The target is large ribosomal subunit protein uL23 from Xylella fastidiosa.

Target sequence: MNSSCEKIFGVLRSPRVSEKSSRLQEISNVYVFEVSSDATKIDVKNAVERLFDVKVGVVRVLNVKGKSKSFRNRGGSRSGWRKAYVRLIDGQSIDVASSV

Starting antibody Fv, with heavy (HC) and light (LC) chains each numbered sequentially: VH: QVQLTESGPGLVAPSQSLSITCTVSGFSLAYSAIHWVRQPPGKGLEWLVVISLAGSKSYNSALKSRLSISKDNSKSQVFLKMNSLQTDDTAMYYCARGNTMSYWGQGTTLTVSS VL: DIELTQSPATLSVTPGDSVSLSCRASQSVSIVLHWYQQKSHESPRLLIKYASDRLSGIPSRFSGSGSGTDFTLSINSVETEDFGMYFCQQGYGNPYTFGGGTKLEIK

Folding the sequences together gives this model.
């Protein structure tokens, strides 16, 4: 039981709230999350469904490259991160604004 | 262990107001929606209202003018108020957790009688 | 409001029989249709969510099917603890609504 909650937060790191992600929610019922680096589509689907008790239609995942942000392009990049796009079935929604 | 417990006045006179509280444990209100549902004696279930994890509210339109819902996440409590009670508001009142209402309290009985 | 019509109103069976309970919606609810069991003097218990997804801890003899307007809860080989009321509920439209219930009783 207790490890189930830790497993969910091990996959879902945070919602990504921006102008772009807010538009995706309104237009396509798509929610954007930062997820763990090894998360699969199935992991993300299961985590979102368990955390928010909704039904997920489609999940897409991609890695976002870490960017070298410095005076000189020195050292390794910042760690990249993994992004998930989660579309819910019709009639479902997640209110992510206050879950922070 | 997920648990919900309703508490309310039991008996209320017509035209008065109902205030009932749902106290939860084993989960955070910041991550779960809470619904109120009632069941008149010997009858079916009627959905009343939901408050989302974010605090957004959605009411049964037939009752919206008489209902209000609020919550206090730090106290793990959800509050339902219903105004202008009538005898046909007599029912068992439940709170339930989750978008699919997967956990229910034991309910609290409200009797509206003079 | 989306009406849910459950049939039959009462279903009298012997333990070991297999049964199907029907729920019909007045308009499409996609797969956002859930099934509850309620025994005398108890709170409702969610069995099946999203038409076919059985909750953890619910016996495999329970299954759900359907989409749109026509939904079925099936109980394969009814056991004595299965007798009680069964409700369907849609979560697609506002307000959420429940069906009138099917009473499953011993013959």
């Amino acid at each position: 039981m207790n490890s189930s909650c830790e497993k969910i937060f091990g996959v879902l790191r945070s919602p990504r709230v921006s102008e772009k992600s807010s538009r995706l929610q309104e237009i396509s019922n798509v929610y954007v999350f930062e997820v763990s680096s090894d998360a699969t589509k199935i992991d993300v689907k299961n985590a979102v469904e368990r955390l928010f008790d909704v039904k997920v239609g489609v999940v897409r995942v991609l890695n976002v490259k870490g960017k070298s942000k410095s005076f000189r392009n020195r050292g390794g990049s910042r760690s990249g991160w993994r992004k998930a796009y989660v579309r819910l079935i019709d009639g479902q929604s997640i209110d992510v604004a206050s879950s922070v | 262990q997920v648990q919900l417990t309703e508490s309310g006045p039991g008996l209320v006179a017509p035209s008065q107001s109902l205030s009932i509280t749902c106290t939860v444990s084993g989960f955070s209100l910041a991550y779960s929606a809470i619904h109120w549902v009632r069941q008149p004696p010997g009858k079916g279930l009627e959905w009343l209202v939901v408050i989302s994890l974010a605090g957004s509210k959605s009411y049964n339109s037939a009752l919206k003018s008489r209902l209000s819902i609020s919550k206090d996440n730090s106290k793990s409590q959800v509050f339902l108020k219903m105004n202008s009670l009538q005898t046909d508001d007599t029912a068992m009142y439940y709170c339930a957790r989750g978008n699919t209402m997967s956990y229910w309290g034991q309910g609290t009985t409200l009797t509206v009688s003079s | 409001d989306i009406e849910l019509t459950q049939s039959p109103a009462t279903l009298s069976v012997t333990p070991g029989d297999s049964v199907s309970l029907s729920c019909r919606a007045s308009q499409s609810v996609s797969i956002v249709l859930h099934w509850y069991q309620q025994k005398s003097h108890e709170s409702p218990r969610l069995l099946i969510k999203y038409a076919s997804d059985r909750l953890s801890g619910i016996p495999s003899r329970f299954s759900g099917s359907g989409s749109g307007t026509d939904f079925t809860l099936s109980i394969n080989s009814v056991e004595t603890e299965d007798f009680g009321m069964y409700f369907c509920q849609q979560g697609y439209g506002n307000p959420y609504t429940f069906g009138g219930g099917t009473k499953l009783e011993i013959k």

All structures and binding effects here come from computation, not experiment.

Round 1 combines HC A30V and S52A with LC K49F and Y92W, for a large predicted loss. The edits remove HC Ser52's hydrogen bond to target Asp95 and LC Lys49's salt bridge to target Asp53, and enlarge the ring beside target Asp90 and Gly91. The variant cannot be placed reliably, and no single edit can be blamed.

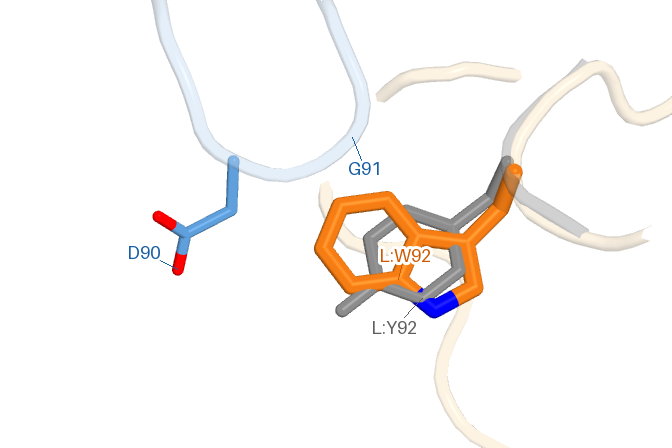
LC Y92W overlaid on the earlier pose near target Asp90 and Gly91, with the old side chain gray, the new one orange and the target blue. Only one of the repeated predictions is pictured each time, with dashes for its possible hydrogen bonds; some don't hold up in repeat predictions, and the text doesn't count them.

Round 2 tries HC G98A, N99Y and T100A with LC Y50W, and predicted affinity decreases sharply. In the starting design, still the incumbent, HC Asn99, HC Thr100 and LC Tyr50 all hydrogen-bond to target Asp53. Disrupting that cluster is a plausible cause, though the variant has no trustworthy structure.

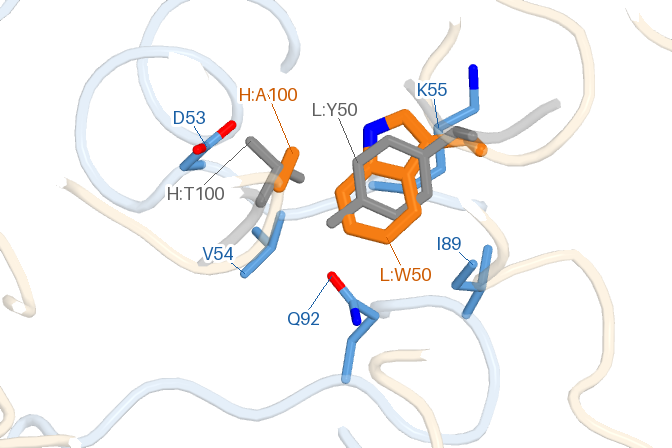
LC Y50W and HC T100A, with target Asp53, Lys55 and Gln92.

Round 3 makes HC N99W alone and is predicted to bind far more weakly. The asparagine, in CDR-H3, hydrogen-bonds to target Gln92 and the backbone of target Asp53. Tryptophan yields no dependable pose, suggesting that a bulky ring cannot stand in for this small amide.

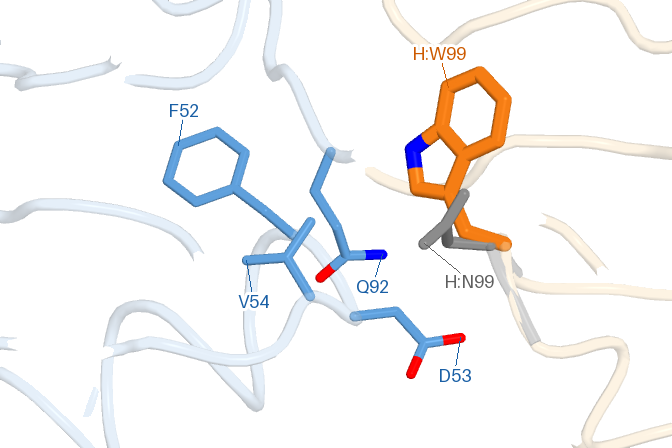
HC N99W, with target Phe52, Asp53, Val54 and Gln92.

In round 4, HC T100W brings a large predicted loss. Threonine holds target Asp53 through both its backbone and its hydroxyl, a natural partner for a carboxylate. The new contacts are uncertain, but threonine's particular shape and polarity probably both matter.

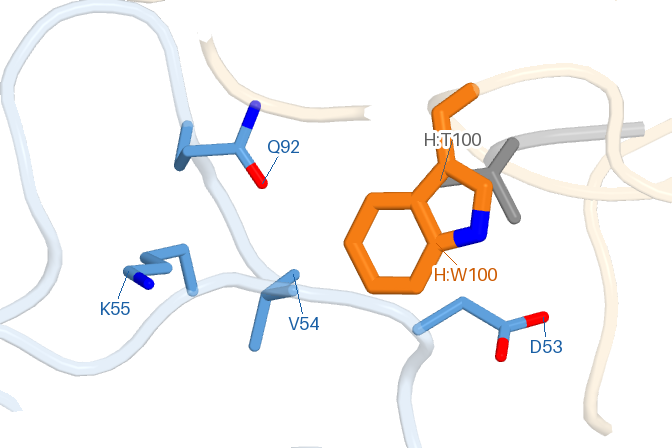
HC T100W, with target Asp53, Val54, Lys55 and Gln92.

Round 5 makes LC Y50F, and predicted affinity increases. Without its hydroxyl, this CDR-L2 ring gives up hydrogen bonds to target Gln92 and the target Asp53 backbone. It still rests against target Val54, Lys55 and Gln92, though no longer Ile89. These lost contacts do not explain the gain, but they suggest the hydroxyl is dispensable. This variant becomes the incumbent.

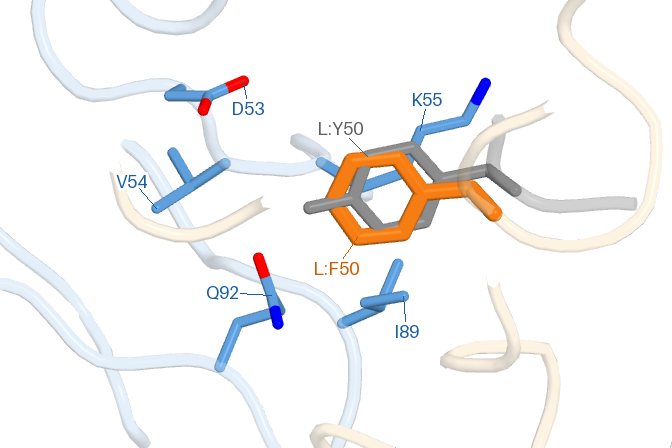
LC Y50F, with target Asp53, Val54, Lys55, Ile89 and Gln92.

Round 6 joins HC Y31F, L53W and N99R to the reversion LC F50Y. The result is a large predicted loss, with no reliable placement. HC Tyr31 and Leu53 make little contact in the incumbent, so suspicion falls on losing HC Asn99's hydrogen bonds and undoing the previous gain.

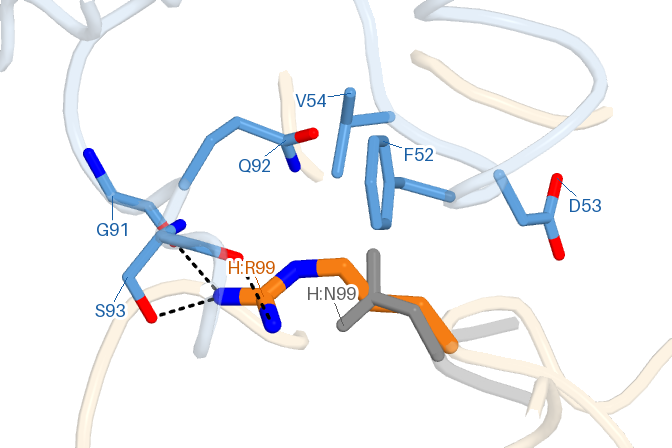
HC N99R, with target Asp53, Gln92 and Ser93.

With HC L53Y and S102D plus LC S30Y and Y92S, round 7 is predicted to bind more weakly. HC Tyr53 reaches target Phe52, and LC Tyr30 covers target Asp90 and Gly91, which LC Ser92 largely abandons. However, HC Asp102 puts a negative charge near target Asp53, where repulsion is likely. HC Ala54 also loses touch with target Asp95, and HC Asn99 drops its hydrogen bond to target Gln92.

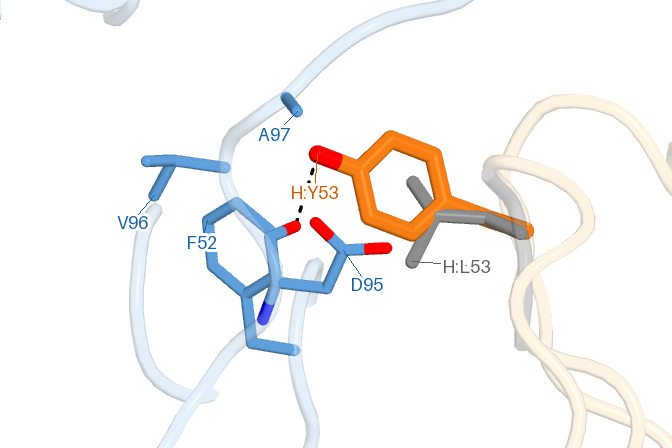
HC L53Y near target Phe52 and Asp95, with the old binder overlaid on the new pose.

Round 8 introduces HC S52H, L53M, A54Y and G98R, for a predicted gain. In CDR-H2, HC His52 stays against target Asp95 but lacks serine's hydrogen bond, while HC Met53 makes a hydrophobic contact with target Phe52. HC Tyr54 extends alanine's contact with target Asp95 and Ala97 to Val96, and its backbone hydrogen-bonds to that aspartate.

Where HC Gly98 only grazes target Asp53, arginine forms a salt bridge and also hydrogen-bonds to the backbone of target Arg50. Broader packing and complementary charge may both help, but their shares cannot be separated. All four edits join the incumbent.

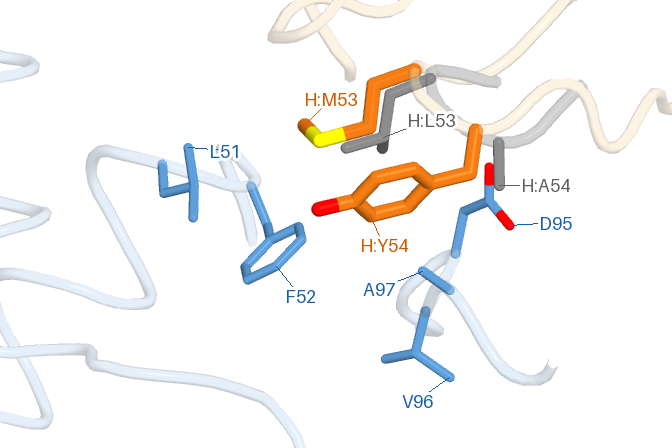
HC A54Y and L53M near target Phe52, Asp95, Val96 and Ala97, with the old binder overlaid on the new pose.

Round 9, HC S56R, leaves predicted affinity about level. Serine's hydrogen bond to target Asp95 gives way to one from the arginine's backbone, along with packing there and a hydrogen bond to target Ser93. The trade appears even, and the edit is not kept.

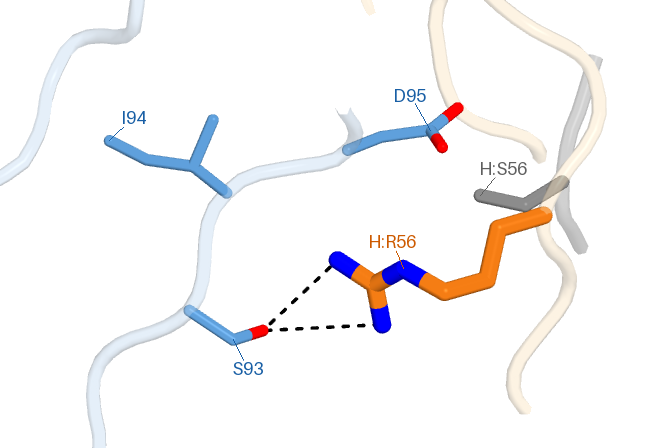
HC S56R, with target Ser93, Ile94 and Asp95.

Round 10 makes HC Y31F, Y54G, R98S and N99R, and predicted affinity decreases steeply. HC Phe31 lacks tyrosine's contact with target Phe9, and HC Gly54 keeps only the backbone bond to target Asp95. HC Ser98 offers target Asp53 a hydrogen bond in place of a salt bridge, while HC Arg99 leaves target Asp53 and Gln92 for the Ser93 backbone. These costs may well add up.

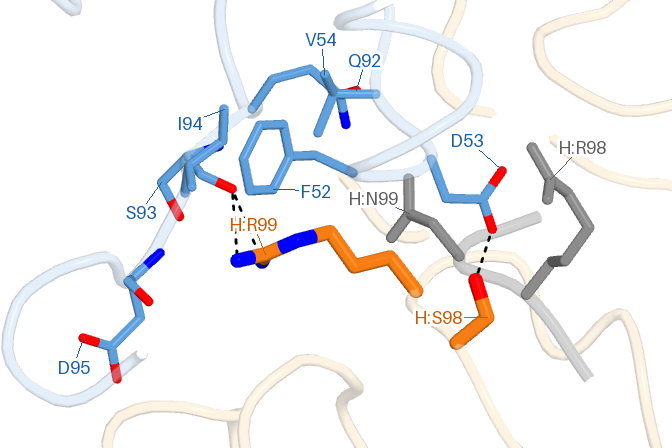
HC N99R and R98S, with target Asp53, Gln92 and Ser93.

Round 11 pairs HC S56R, R98N and N99R with LC F50Y and gives a predicted loss. HC Arg56 gains a salt bridge to target Asp95, and LC Tyr50 recovers its original hydrogen bonds. But HC Asn98 cannot keep the salt bridge to target Asp53, and HC Arg99 redirects its hydrogen bonding to the backbone of target Phe52 and Ser93. The added polar contacts apparently do not compensate.

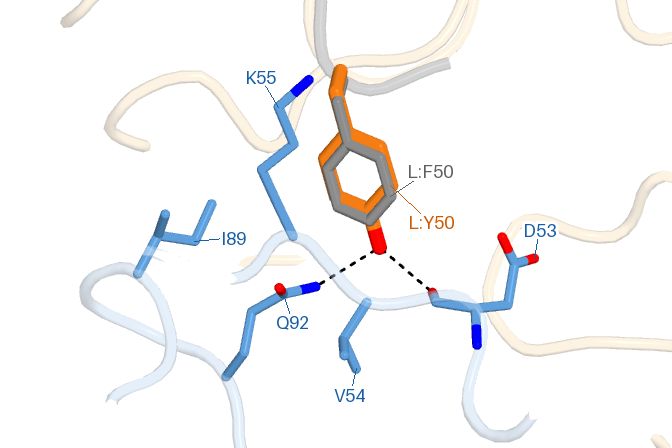
LC F50Y, with target Asp53, Val54, Lys55, Ile89 and Gln92.

Round 12, with HC Y31E, S56D and T100S plus LC F50A, is predicted to bind much more weakly. No credible pose emerges, so explanations are tentative. HC Asp56 puts an acid where serine bonds to target Asp95, and LC Ala50 lacks the ring that covers target Val54, Lys55 and Gln92.

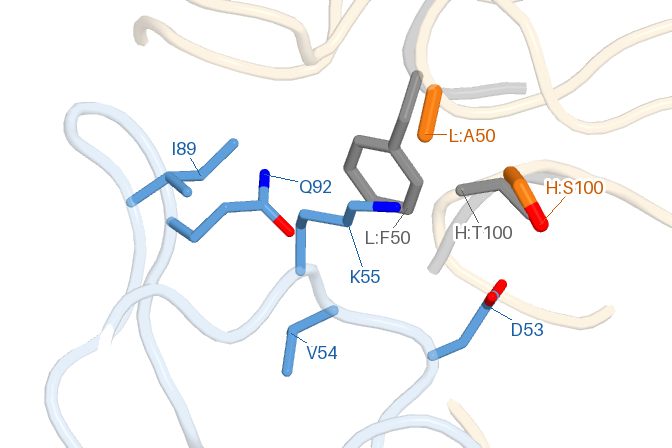
LC F50A and HC T100S overlaid on the earlier pose, near target Asp53, Val54, Lys55 and Gln92.

In round 13, HC Y54F and N99Y with LC S30P and Y92W produce a large predicted loss. The binder shifts position. HC Tyr99 lies against target Phe52, Ile94 and Asp95, without asparagine's hydrogen bonds, and HC Phe54 moves to target Leu12 through Pro15. LC Trp92 meets target Ser93 instead of Asp90 and Gly91. Losing HC Asn99 may drive the shift, which would fit round 3.

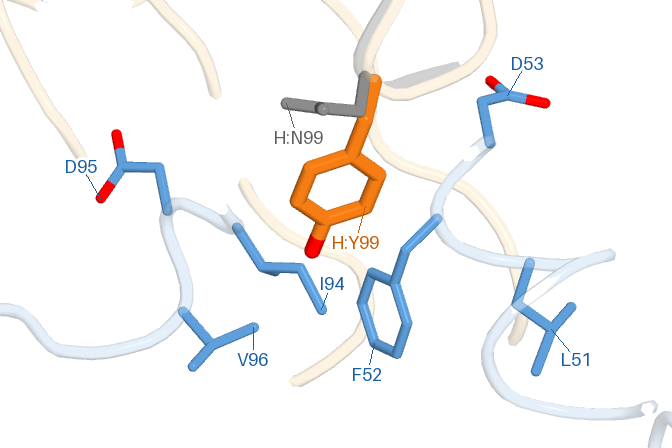
HC N99Y near target Phe52, Asp53, Ile94 and Asp95, with the old binder overlaid on the new pose.

Round 14 tests HC Y31K and T100R with LC F50W and D53E, and predicted affinity decreases greatly. Both edited LC positions keep their contacts, and HC Arg100 gains a salt bridge to target Asp53. Yet LC Lys49 loses its own bridge there, HC Asn99 loses its bonds to target Gln92 and the Asp53 backbone, and HC Lys31 misses target Phe9. The larger side chains may be unsettling their neighbours.

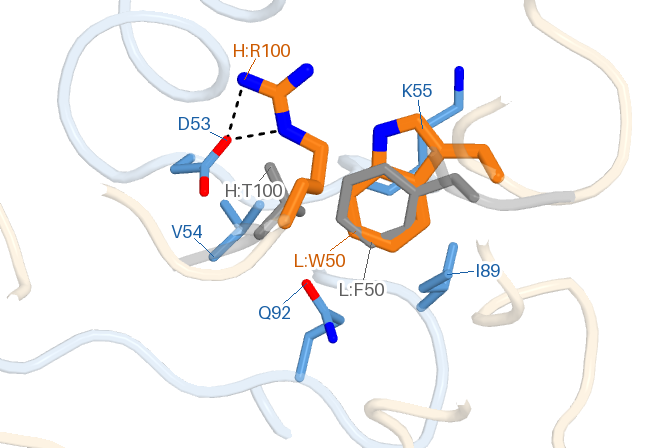
LC F50W and HC T100R, with target Asp53, Lys55 and Gln92.

Round 15 makes LC G93N, with essentially no change in predicted affinity. Neither glycine nor asparagine touches the target consistently from this CDR-L3 position, which probably explains the result. The incumbent stays.

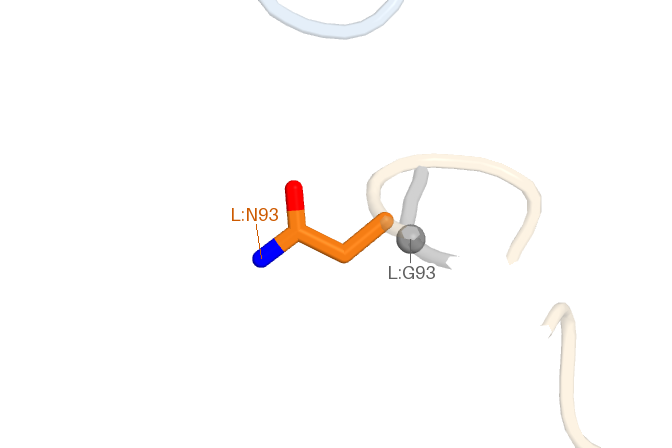
LC G93N, with no target residue close enough to draw.

The best design is the one from round 8, carrying LC Y50F and HC S52H, L53M, A54Y and G98R. It is predicted to bind far more tightly than the start, with moderate confidence in the modelled interface.

Final sequence: VH: QVQLTESGPGLVAPSQSLSITCTVSGFSLAYSAIHWVRQPPGKGLEWLVVIHMYGSKSYNSALKSRLSISKDNSKSQVFLKMNSLQTDDTAMYYCARRNTMSYWGQGTTLTVSS VL: DIELTQSPATLSVTPGDSVSLSCRASQSVSIVLHWYQQKSHESPRLLIKFASDRLSGIPSRFSGSGSGTDFTLSINSVETEDFGMYFCQQGYGNPYTFGGGTKLEIK

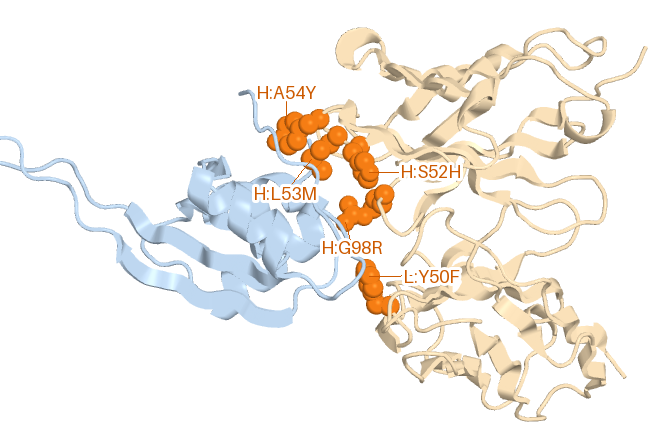
The final complex, with the target pale blue, the binder pale orange and the changed side chains as orange spheres.

The predictions favor a polar network around target Asp53: compact hydrogen-bonding residues at HC Asn99 and Thr100, with positive charges at HC Arg98 and LC Lys49. Beside it, they prefer phenylalanine to tyrosine at LC 50, against target Val54, Lys55 and Gln92. LC Asp53 pairs with target Lys55, and LC Tyr92 covers target Asp90 and Gly91.

In CDR-H2, the favored combination sets HC His52, Ser56 and the loop backbone around target Asp95, an aromatic HC Tyr54 along target Asp95 to Ala97, and a hydrophobic HC Met53 against target Phe52. The predictions discourage bulky residues at HC 99 and 100 and, on the weaker evidence of combined edits, acids near target Asp53 or Asp95 and new contacts that displace the existing network.